# A minibinder against a bacterial cupin

An isoleucine on a β-strand, offering a branched hydrocarbon surface among polar neighbours, was the most distinctive residue of the site. The target was a bacterial mannose-6-phosphate isomerase-like protein of the cupin superfamily, and the binder was a 66-residue, three-helix miniprotein. All structures and outcomes described here were computed rather than measured, so even plausible effects on binding remain predictions.

Target sequence: MKKILFPIALLTATLVFANGLRAAGRPSGPMLVTDTIQKAKQTQKTQMKGFKTDIQKDATENKNFRKVLYTAKHLQLVLMSLKPGEEIGSETHAKSDQFFRFEGGSGICIINSTTYIVKDGDVIIVPAGSKHNVINTDAHKDLKLYTIYAIPQHKDGIIRATKKDAEQHEAKFDGKTTE

Starting binder sequence: MSEEEEKEKKDAQFEELMKQAKEIVRENPDKSPEEIRMILFGIIFSFGFIPPDDEEEFERFMRRRR

Folding the sequences together gives this model.
């Protein structure tokens, strides 16, 4: 059935002129289906699909210190996991507000000179220009969270297994979005 | 003190607080997260930072200081 149009014996009749061998006449039904699939893939390639995930599951299961999930033009979604006593690190983002949602464990967030206890279910918002840090104050459990930068701060697609890895391989957002 | 020197002093206090917080967690593996936070409240307060406003834990901290 996939070979129905041009048996090799038939092609030998046209080989005398070589042009029949171009198989310009491979307009079989399998080629039509292939063309339809290729067009659908091409259309999907040129359109943004957006992003959907189970963020609570992703955050609680993530073991990486930092994992960028999706980078849009105006916001960036990132998972973080902090080991006992680990901190994100003191930072000030001059142009980004930063949203945090905690999905497991407990810790402390300090914004300028204000402190907050953070635990599962809590949200913290750090306004742009504020010095801040987050530390896991549990001696045994990881602190699980996701964060949103508005605007993006890290290069898209980064995965940093440990804080040391993140410190050694800092890569700032370079304008390239996920899509 | 200039504005730049004041900022540098505040930044140094922030970093020292973070350093001590990490040490307290590391040095107290047998303490609950609540117990560790009580120790940290003292350090936070001594640096002139605003303690957590969680009414239950903050009130327990204030009672223990008395």
């Amino acid at each position: 059935m996939k070979k129905i149009l041009f048996p090799i014996a038939l092609l030998t009749a046209t080989l005398v002129f070589a042009n029949g061998l171009r198989a310009a006449g491979r307009p079989s039904g399998p080629m039509l289906v292939t063309d339809t699939i290729q067009k659908a893939k091409q259309t999907q390639k040129t359109q943004m699909k957006g992003f959907k995930t189970d963020i609570q599951k992703d955050a609680t299961e993530n073991k990486n210190f930092r994992k960028v999930l999706y980078t849009a033009k105006h916001l960036q979604l990132v998972l973080m996991s902090l080991k006992p006593g680990e901190e994100i690190g003191s930072e000030t983002h001059a142009k980004s507000d930063q949203f945090f949602r905690f999905e497991g464990g407990s810790g402390i967030c300090i914004i300028n000179s204000t402190t907050y206890i953070v635990k599962d279910g809590d949200v913290i918002i750090v306004p742009a220009g504020s010095k801040h840090n987050v530390i896991n104050t549990d001696a045994h459990k990881d602190l699980k969270l996701y964060t949103i930068y508005a605007i993006p701060q890290h290069k898209d697609g980064i995965i940093r297994a440990t804080k040391k890895d993140a410190e050694q391989h800092e890569a700032k957002f370079d304008g390239k979005t996920t899509e | 003190m200039s504005e730049e020197e004041e900022k540098e002093k505040k930044d140094a206090q922030f970093e020292e607080l973070m350093k001590q917080a990490k040490e307290i967690v590391r040095e107290n593996p047998d303490k609950s997260p609540e117990e560790i936070r009580m120790i940290l409240f003292g350090i936070i307060f001594s640096f002139g930072f605003i303690p957590p406003d969680d009414e239950e834990e903050f009130e327990r901290f204030m009672r223990r200081r008395r």

That isoleucine, target Ile110, met binder Phe14, Leu17 and Met18 from helix 1 and Phe49 from the loop after helix 2. Helix 2 lay across target Ile108, Thr115 and Ile117, while the backbone of binder Ile50 hydrogen-bonded to target Ser113 and Thr115. Each variant carried one mutation in the binder and was compared with the parent, the best design up to that point.

(1) Lys10Glu reversed a charge in helix 1, at a position with no steady contact with the target. The mutation was predicted to make binding neither tighter nor looser, and the parent was retained. Glu10 was equally out of contact, consistent with the neutral result, although binder Pro52 now touched target Tyr116 and binder Glu55 touched target Ile117.

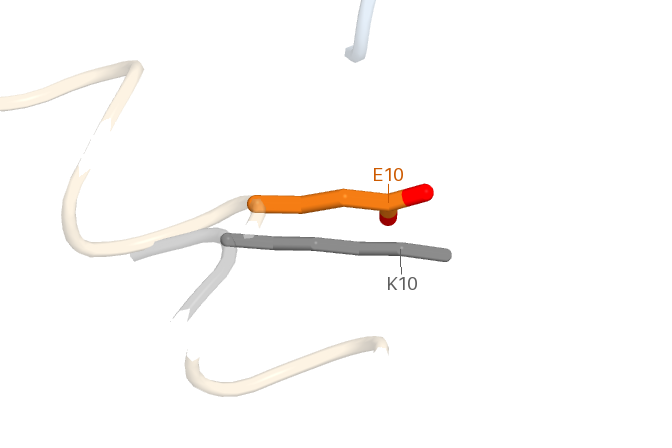
Lys10Glu, with no target residue near enough to draw; in the close-ups the old side chain is gray, the new one orange and target residues blue. These views use one predicted model apiece and draw its polar contacts as dashes; the text follows the consensus of the predictions, so the two can differ.

(2) Met18Leu altered a helix 1 residue that rested against target Ile110 and Asn133. In the predictions, the variant fell far short of the parent. No reliable binding arrangement emerged. Leucine is hydrophobic too, but it is shorter and branched, so the site may have needed the reach and flexibility of methionine.

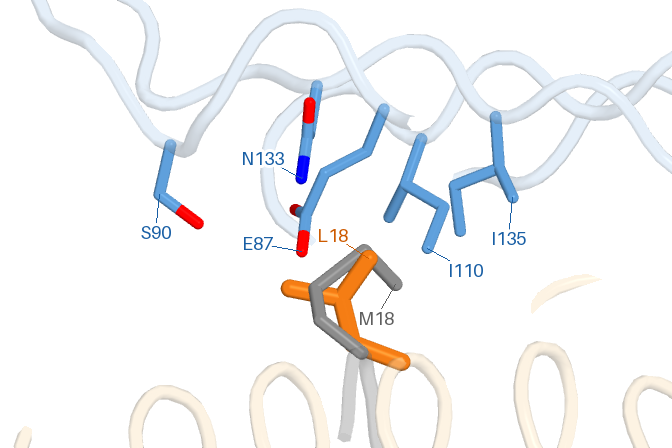
Met18Leu beside target Glu87, Ser90, Ile110, Asn133 and Ile135.

(3) Asp11Leu replaced a helix 1 carboxylate that formed a salt bridge with target Lys131. It counted as a heavy loss for predicted binding, and the binder could no longer be placed with confidence. Leucine cannot pair with a charged amine. The salt bridge apparently mattered, even though binder Glu15 offered the same lysine a second partner.

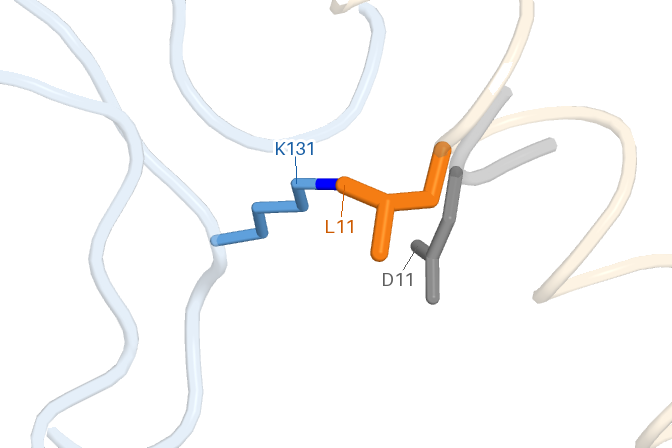
Asp11Leu laid onto the parent's pose, with target Lys131.

(4) Met18His put an imidazole in place of the methionine lying against target Ile110 and Asn133. It was expected to make a much looser binder, and the complex was left uncertain. A rigid, polar ring is probably a poor partner for isoleucine. Taken with the leucine variant, the result suggested a need for both nonpolar character and a slender shape.

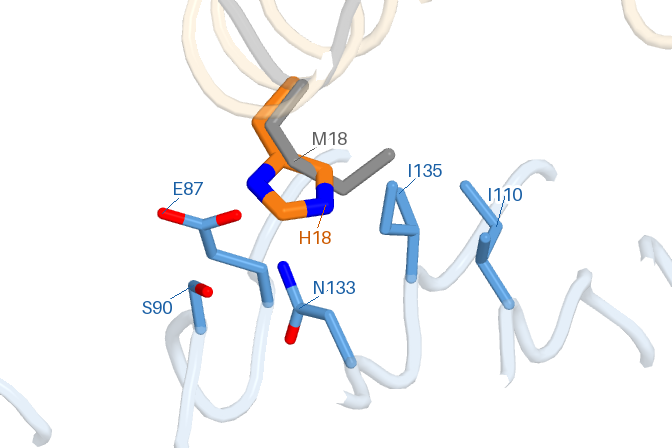
Met18His beside target Glu87, Ser90, Ile110, Asn133 and Ile135.

(5) Arg60Glu reversed a charge in helix 3, where the arginine had no lasting target contact. This variant outperformed the parent in predicted binding and became the new parent. Glu60 stayed clear of the target, but three contacts appeared elsewhere: binder Val25 with target Ala139, binder Glu55 with target Ile117, and a hydrogen bond from binder Arg37 to target Ser106. The effect was presumably indirect, perhaps a change in the charge balance of helix 3, whose end is rich in arginine.

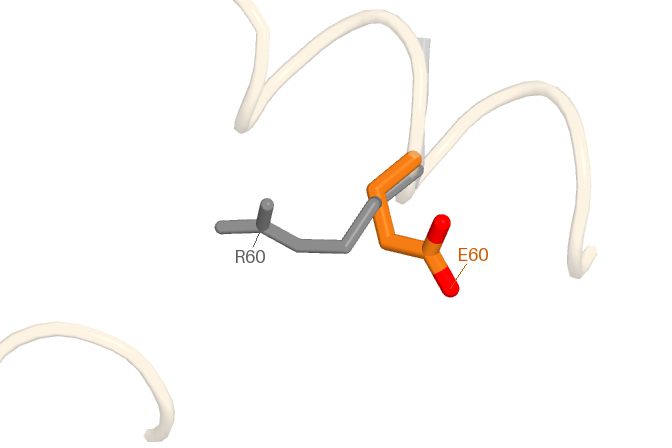
Arg60Glu, with no target residue near enough to draw.

(6) Leu40Ile moved the branch point of a helix 2 side chain that touched target Ile108 and Thr137. It ranked as a win for predicted binding and was carried forward alongside Glu60. Ile40 kept the contact with Ile108 but gave up Thr137. Branching nearer the backbone may have fitted the strand surface better, although the contacts alone did not explain the gain.

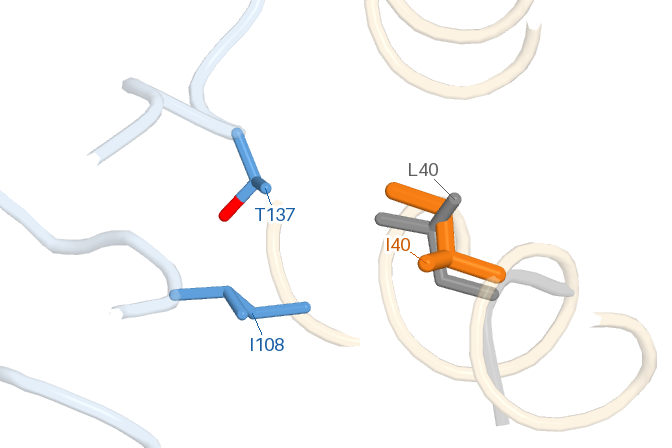
Leu40Ile beside target Ile108 and Thr137.

(7) Pro33Thr exchanged a helix 2 proline that leaned on target Asp138. The predicted result was a looser binder. Thr33 still touched Asp138, and binder Ile40 reached target Thr137. However, binder Arg37 lost both its hydrogen bond and its packing with Thr137, and binder Val25 left target Ala139. The rigid proline may have helped position its neighbours against this target loop.

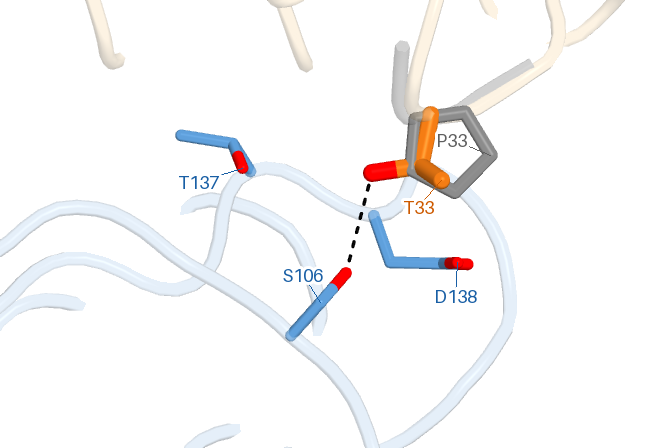
Pro33Thr beside target Ser106, Thr137 and Asp138.

(8) Lys22Gln neutralized a helix 1 lysine that lay along target Glu87 and Ile135 and made a salt bridge with Glu87. The variant stood far below the parent in computed binding and yielded no dependable model of the complex. Glutamine can donate hydrogen bonds, but it probably replaced neither the charge facing the glutamate nor the hydrocarbon stem facing the isoleucine.

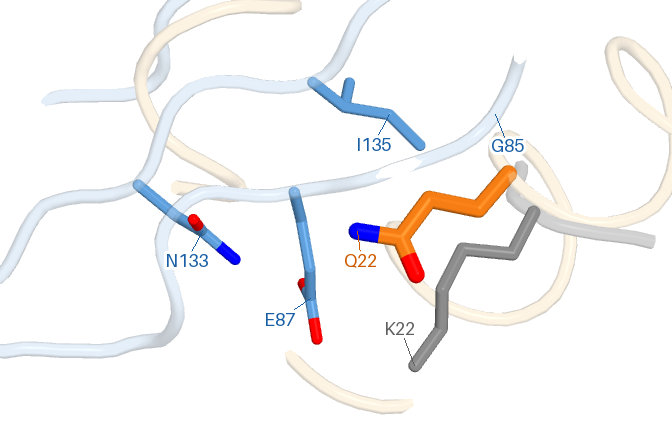
Lys22Gln laid onto the parent's pose, with target Gly85, Glu87, Asn133 and Ile135.

(9) Phe49Asn substituted a small amide for the loop phenylalanine that covered target Ile110, Ser113 and Thr115. For modelled binding this was a large loss, with no convincing placement of the binder. Asparagine would leave much of the ring's space empty and bring polar atoms toward Ile110, which likely undermined the hydrophobic centre of the interface.

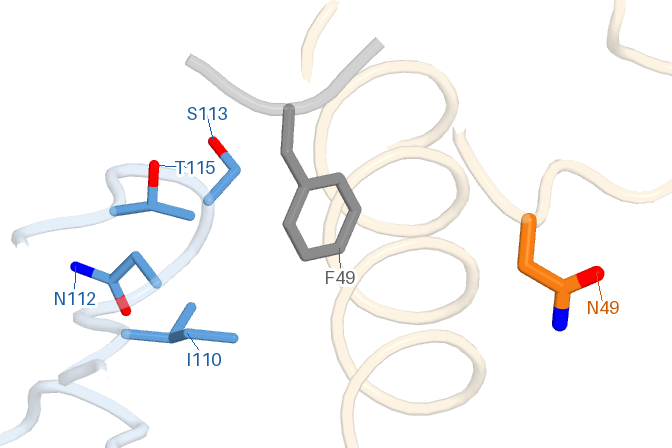
Phe49Asn laid onto the parent's pose, with target Ile110, Asn112, Ser113 and Thr115.

(10) Pro33His placed an aromatic ring at the helix 2 position adjoining target Asp138. Binding was predicted to loosen. His33 kept that contact and added a hydrogen bond to target Ser106, while binder Ile40 and Ile50 gained packing with target Thr137 and Ser113, respectively. Yet binder Arg37 again lost its hydrogen bond to Thr137. Both replacements of Pro33 shared this loss, suggesting that the local geometry mattered more than the added contacts.

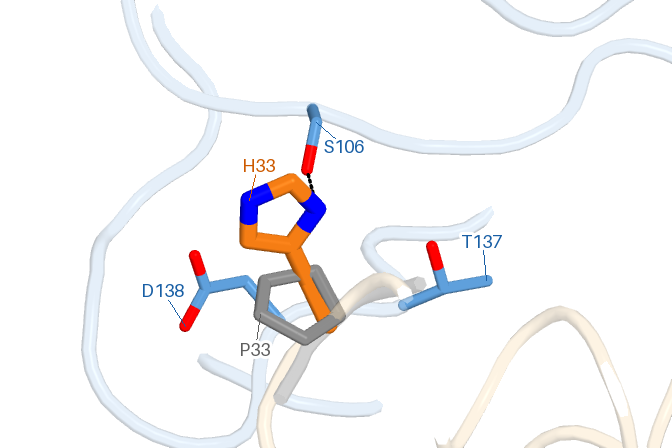
Pro33His beside target Ser106, Thr137 and Asp138.

(11) Arg37Asp reversed the charge of a well-connected helix 2 residue. The arginine hydrogen-bonded to target Ser106 and Thr137, lay against Ile108, Ile117 and Thr137, and sat near the like charge of target Lys119. The variant trailed the parent by a wide margin in the predictions, and its binding arrangement was unresolved. Any attraction to Lys119 apparently failed to compensate for a side chain too short to span these partners, with its charge beside hydrophobic residues.

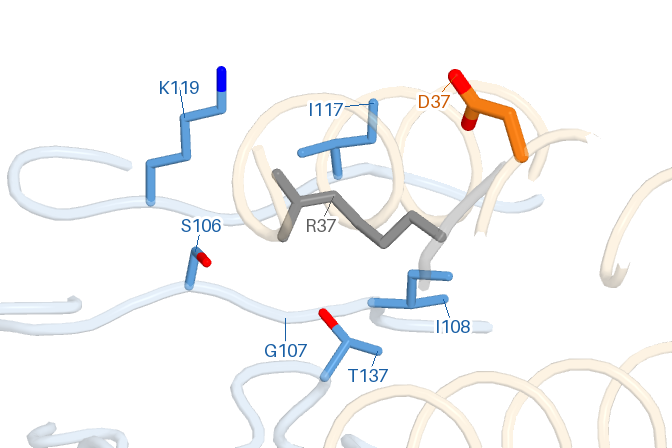
Arg37Asp laid onto the parent's pose, with target Ser106, Ile108, Ile117, Lys119 and Thr137.

(12) Val25Ile added one methylene to a helix 1 residue nestled against target Gly85, Thr137 and Ala139. It was a severe setback for predicted binding and gave no trustworthy complex. Because the chemistry hardly changed, size was the likely cause: the helix approached two target loops closely here, perhaps leaving no room for another carbon.

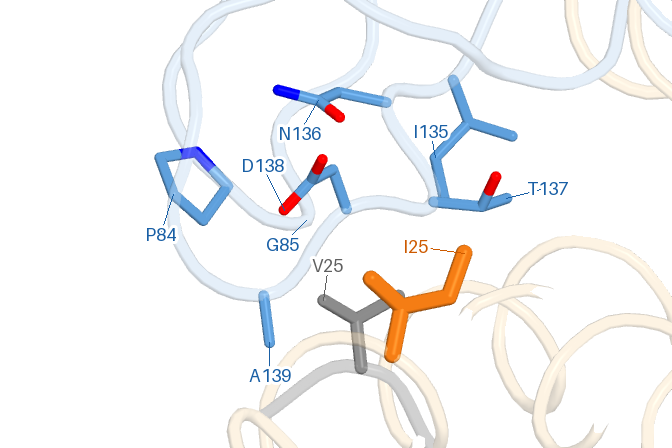
Val25Ile laid onto the parent's pose, with nearby target residues including Gly85, Thr137 and Ala139.

(13) Lys22Asn shortened and neutralized the lysine that paired with target Glu87 and brushed Ile135. The binder was predicted to become far looser, and its position on the target was again uncertain. Two amides of different lengths had now fared similarly, which pointed to a need for a positive charge on a long side chain.

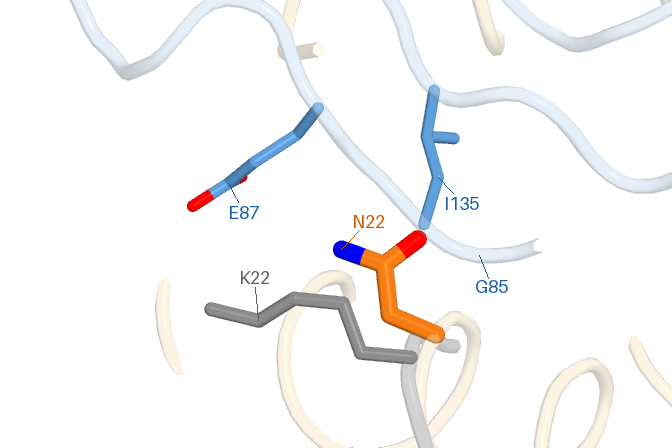
Lys22Asn laid onto the parent's pose, with target Gly85, Glu87 and Ile135.

(14) Phe49Tyr added a hydroxyl to the ring that contacted target Ile110, Ser113 and Thr115. The variant greatly underperformed the parent in computed binding. Tyr49 still lay against Ile110 and Ser113, but it no longer touched Thr115 and made no hydrogen bond to the target. So small a change in contacts hardly explained the drop. As with asparagine, a polar group may have been costly in this nonpolar setting.

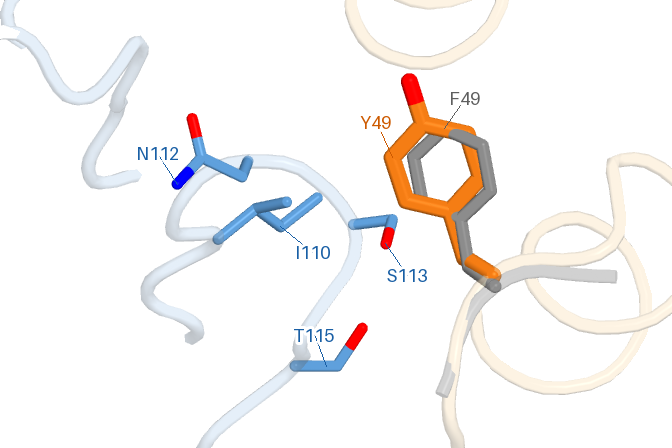
Phe49Tyr beside target Ile110, Asn112, Ser113 and Thr115.

(15) Arg37Asn put a short, neutral amide in place of the arginine that spanned target Ser106, Ile108, Ile117 and Thr137. It was a loss for predicted binding, though a milder one than with aspartate. Asn37 preserved the packing with Ile108 and the hydrogen bond to Thr137, but reached neither Ser106 nor Ile117. The arginine's length therefore seemed worth more than relief from repulsion by target Lys119.

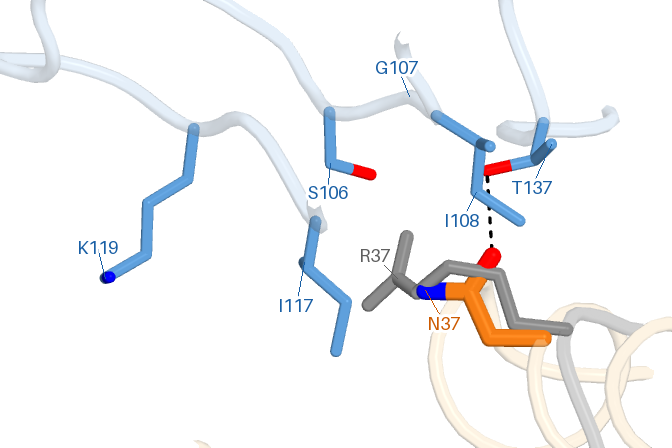
Arg37Asn beside target Ser106, Ile108, Ile117, Lys119 and Thr137.

(16) Pro29Ser changed a residue in the loop between helices 1 and 2, whose backbone hydrogen-bonded to target His140. The mutation was predicted to give a tighter binder and joined Ile40 and Glu60 in the parent. Ser29 made the same backbone bond, so no new contact of its own accounted for the improvement. A more flexible loop may have settled more easily against the target.

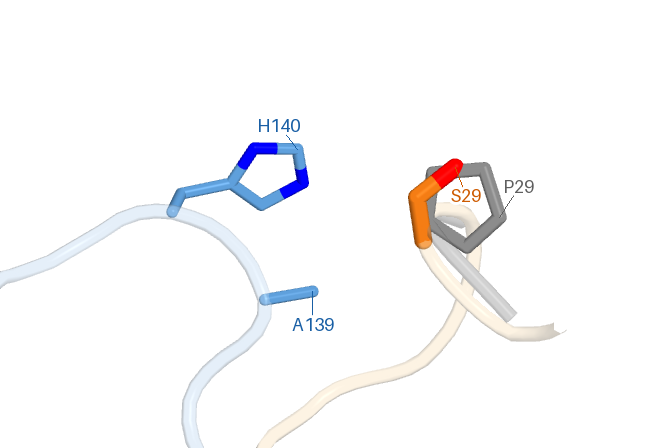
Pro29Ser beside target Ala139 and His140.

(17) Lys10Glu was tested again in the updated parent, where the lysine still had no steady target contact. This time the variant ranked below the parent in predicted binding. Glu10 remained out of contact, while binder Ile36 lost its packing with target Thr137. The link between these changes was unclear, but a mutation that was neutral in one background did not stay neutral in another.

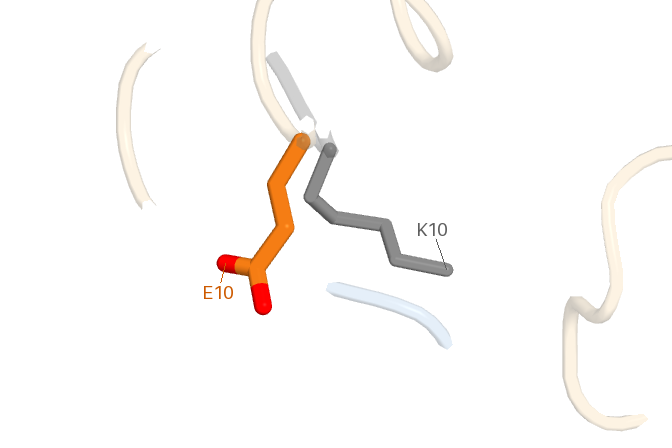
Lys10Glu, with no target residue near enough to draw.

(18) Pro51Ser replaced a proline in the loop after helix 2 that only grazed target Thr115. It counted as a major loss for modelled binding and left the complex poorly defined. So faint a contact could hardly explain this. The proline more likely stiffened the loop, holding the backbone of neighbouring Ile50 in position to hydrogen-bond with target Ser113 and Thr115.

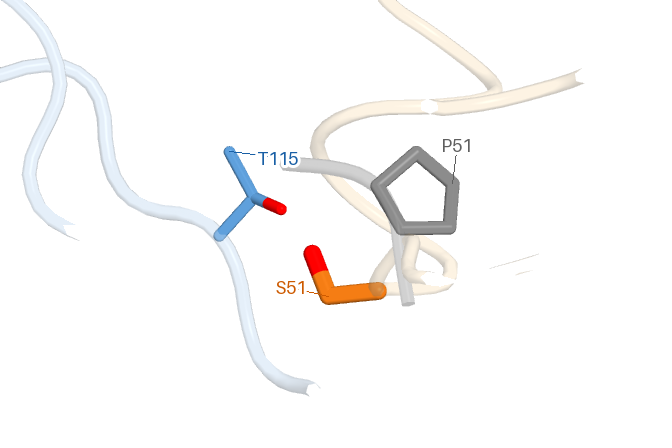
Pro51Ser laid onto the parent's pose, with target Thr115.

The best design overall was Pro29Ser/Leu40Ile/Arg60Glu. It was predicted to bind far better than the starting design, and its interface was modelled with confidence.

Final binder sequence: MSEEEEKEKKDAQFEELMKQAKEIVRENSDKSPEEIRMIIFGIIFSFGFIPPDDEEEFEEFMRRRR

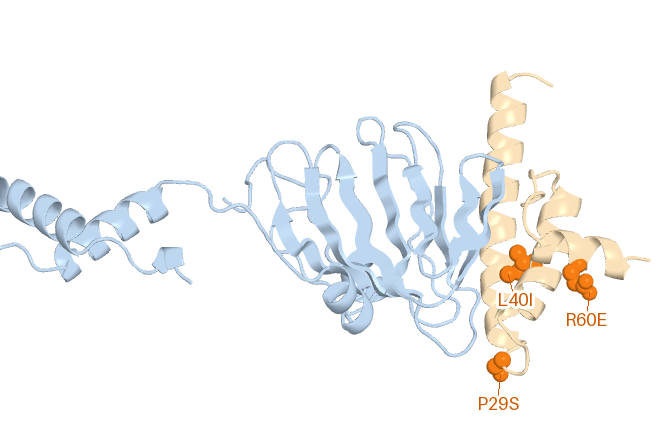
The final complex, with the target in pale blue, the binder in pale orange and the side chains that differ from the start as orange spheres.

Against this target, the predictions favored a closely fitted hydrophobic centre. Target Ile110 was best served by a flexible methionine at binder position 18 and a phenylalanine at 49, supported by Phe14 and Leu17, which were not varied. Isoleucine at 40 suited target Ile108, and the small valine at 25 suited the loops around target Gly85 and Ala139.

Around that centre, the predictions favored long or charged partners: an aspartate at binder position 11 for target Lys131, a lysine at 22 for target Glu87, and an arginine at 37 reaching target Ser106, Ile108, Ile117 and Thr137. They also favored prolines at 33 and 51, the latter beside the backbone bonds to the target strand, but serine at 29 and glutamate at the non-contacting position 60. The changes they disfavored were removing either tested salt bridge, shortening Arg37, adding polarity near Ile110, and adding branching at 18 or bulk at 25, however conservative the substitution appeared.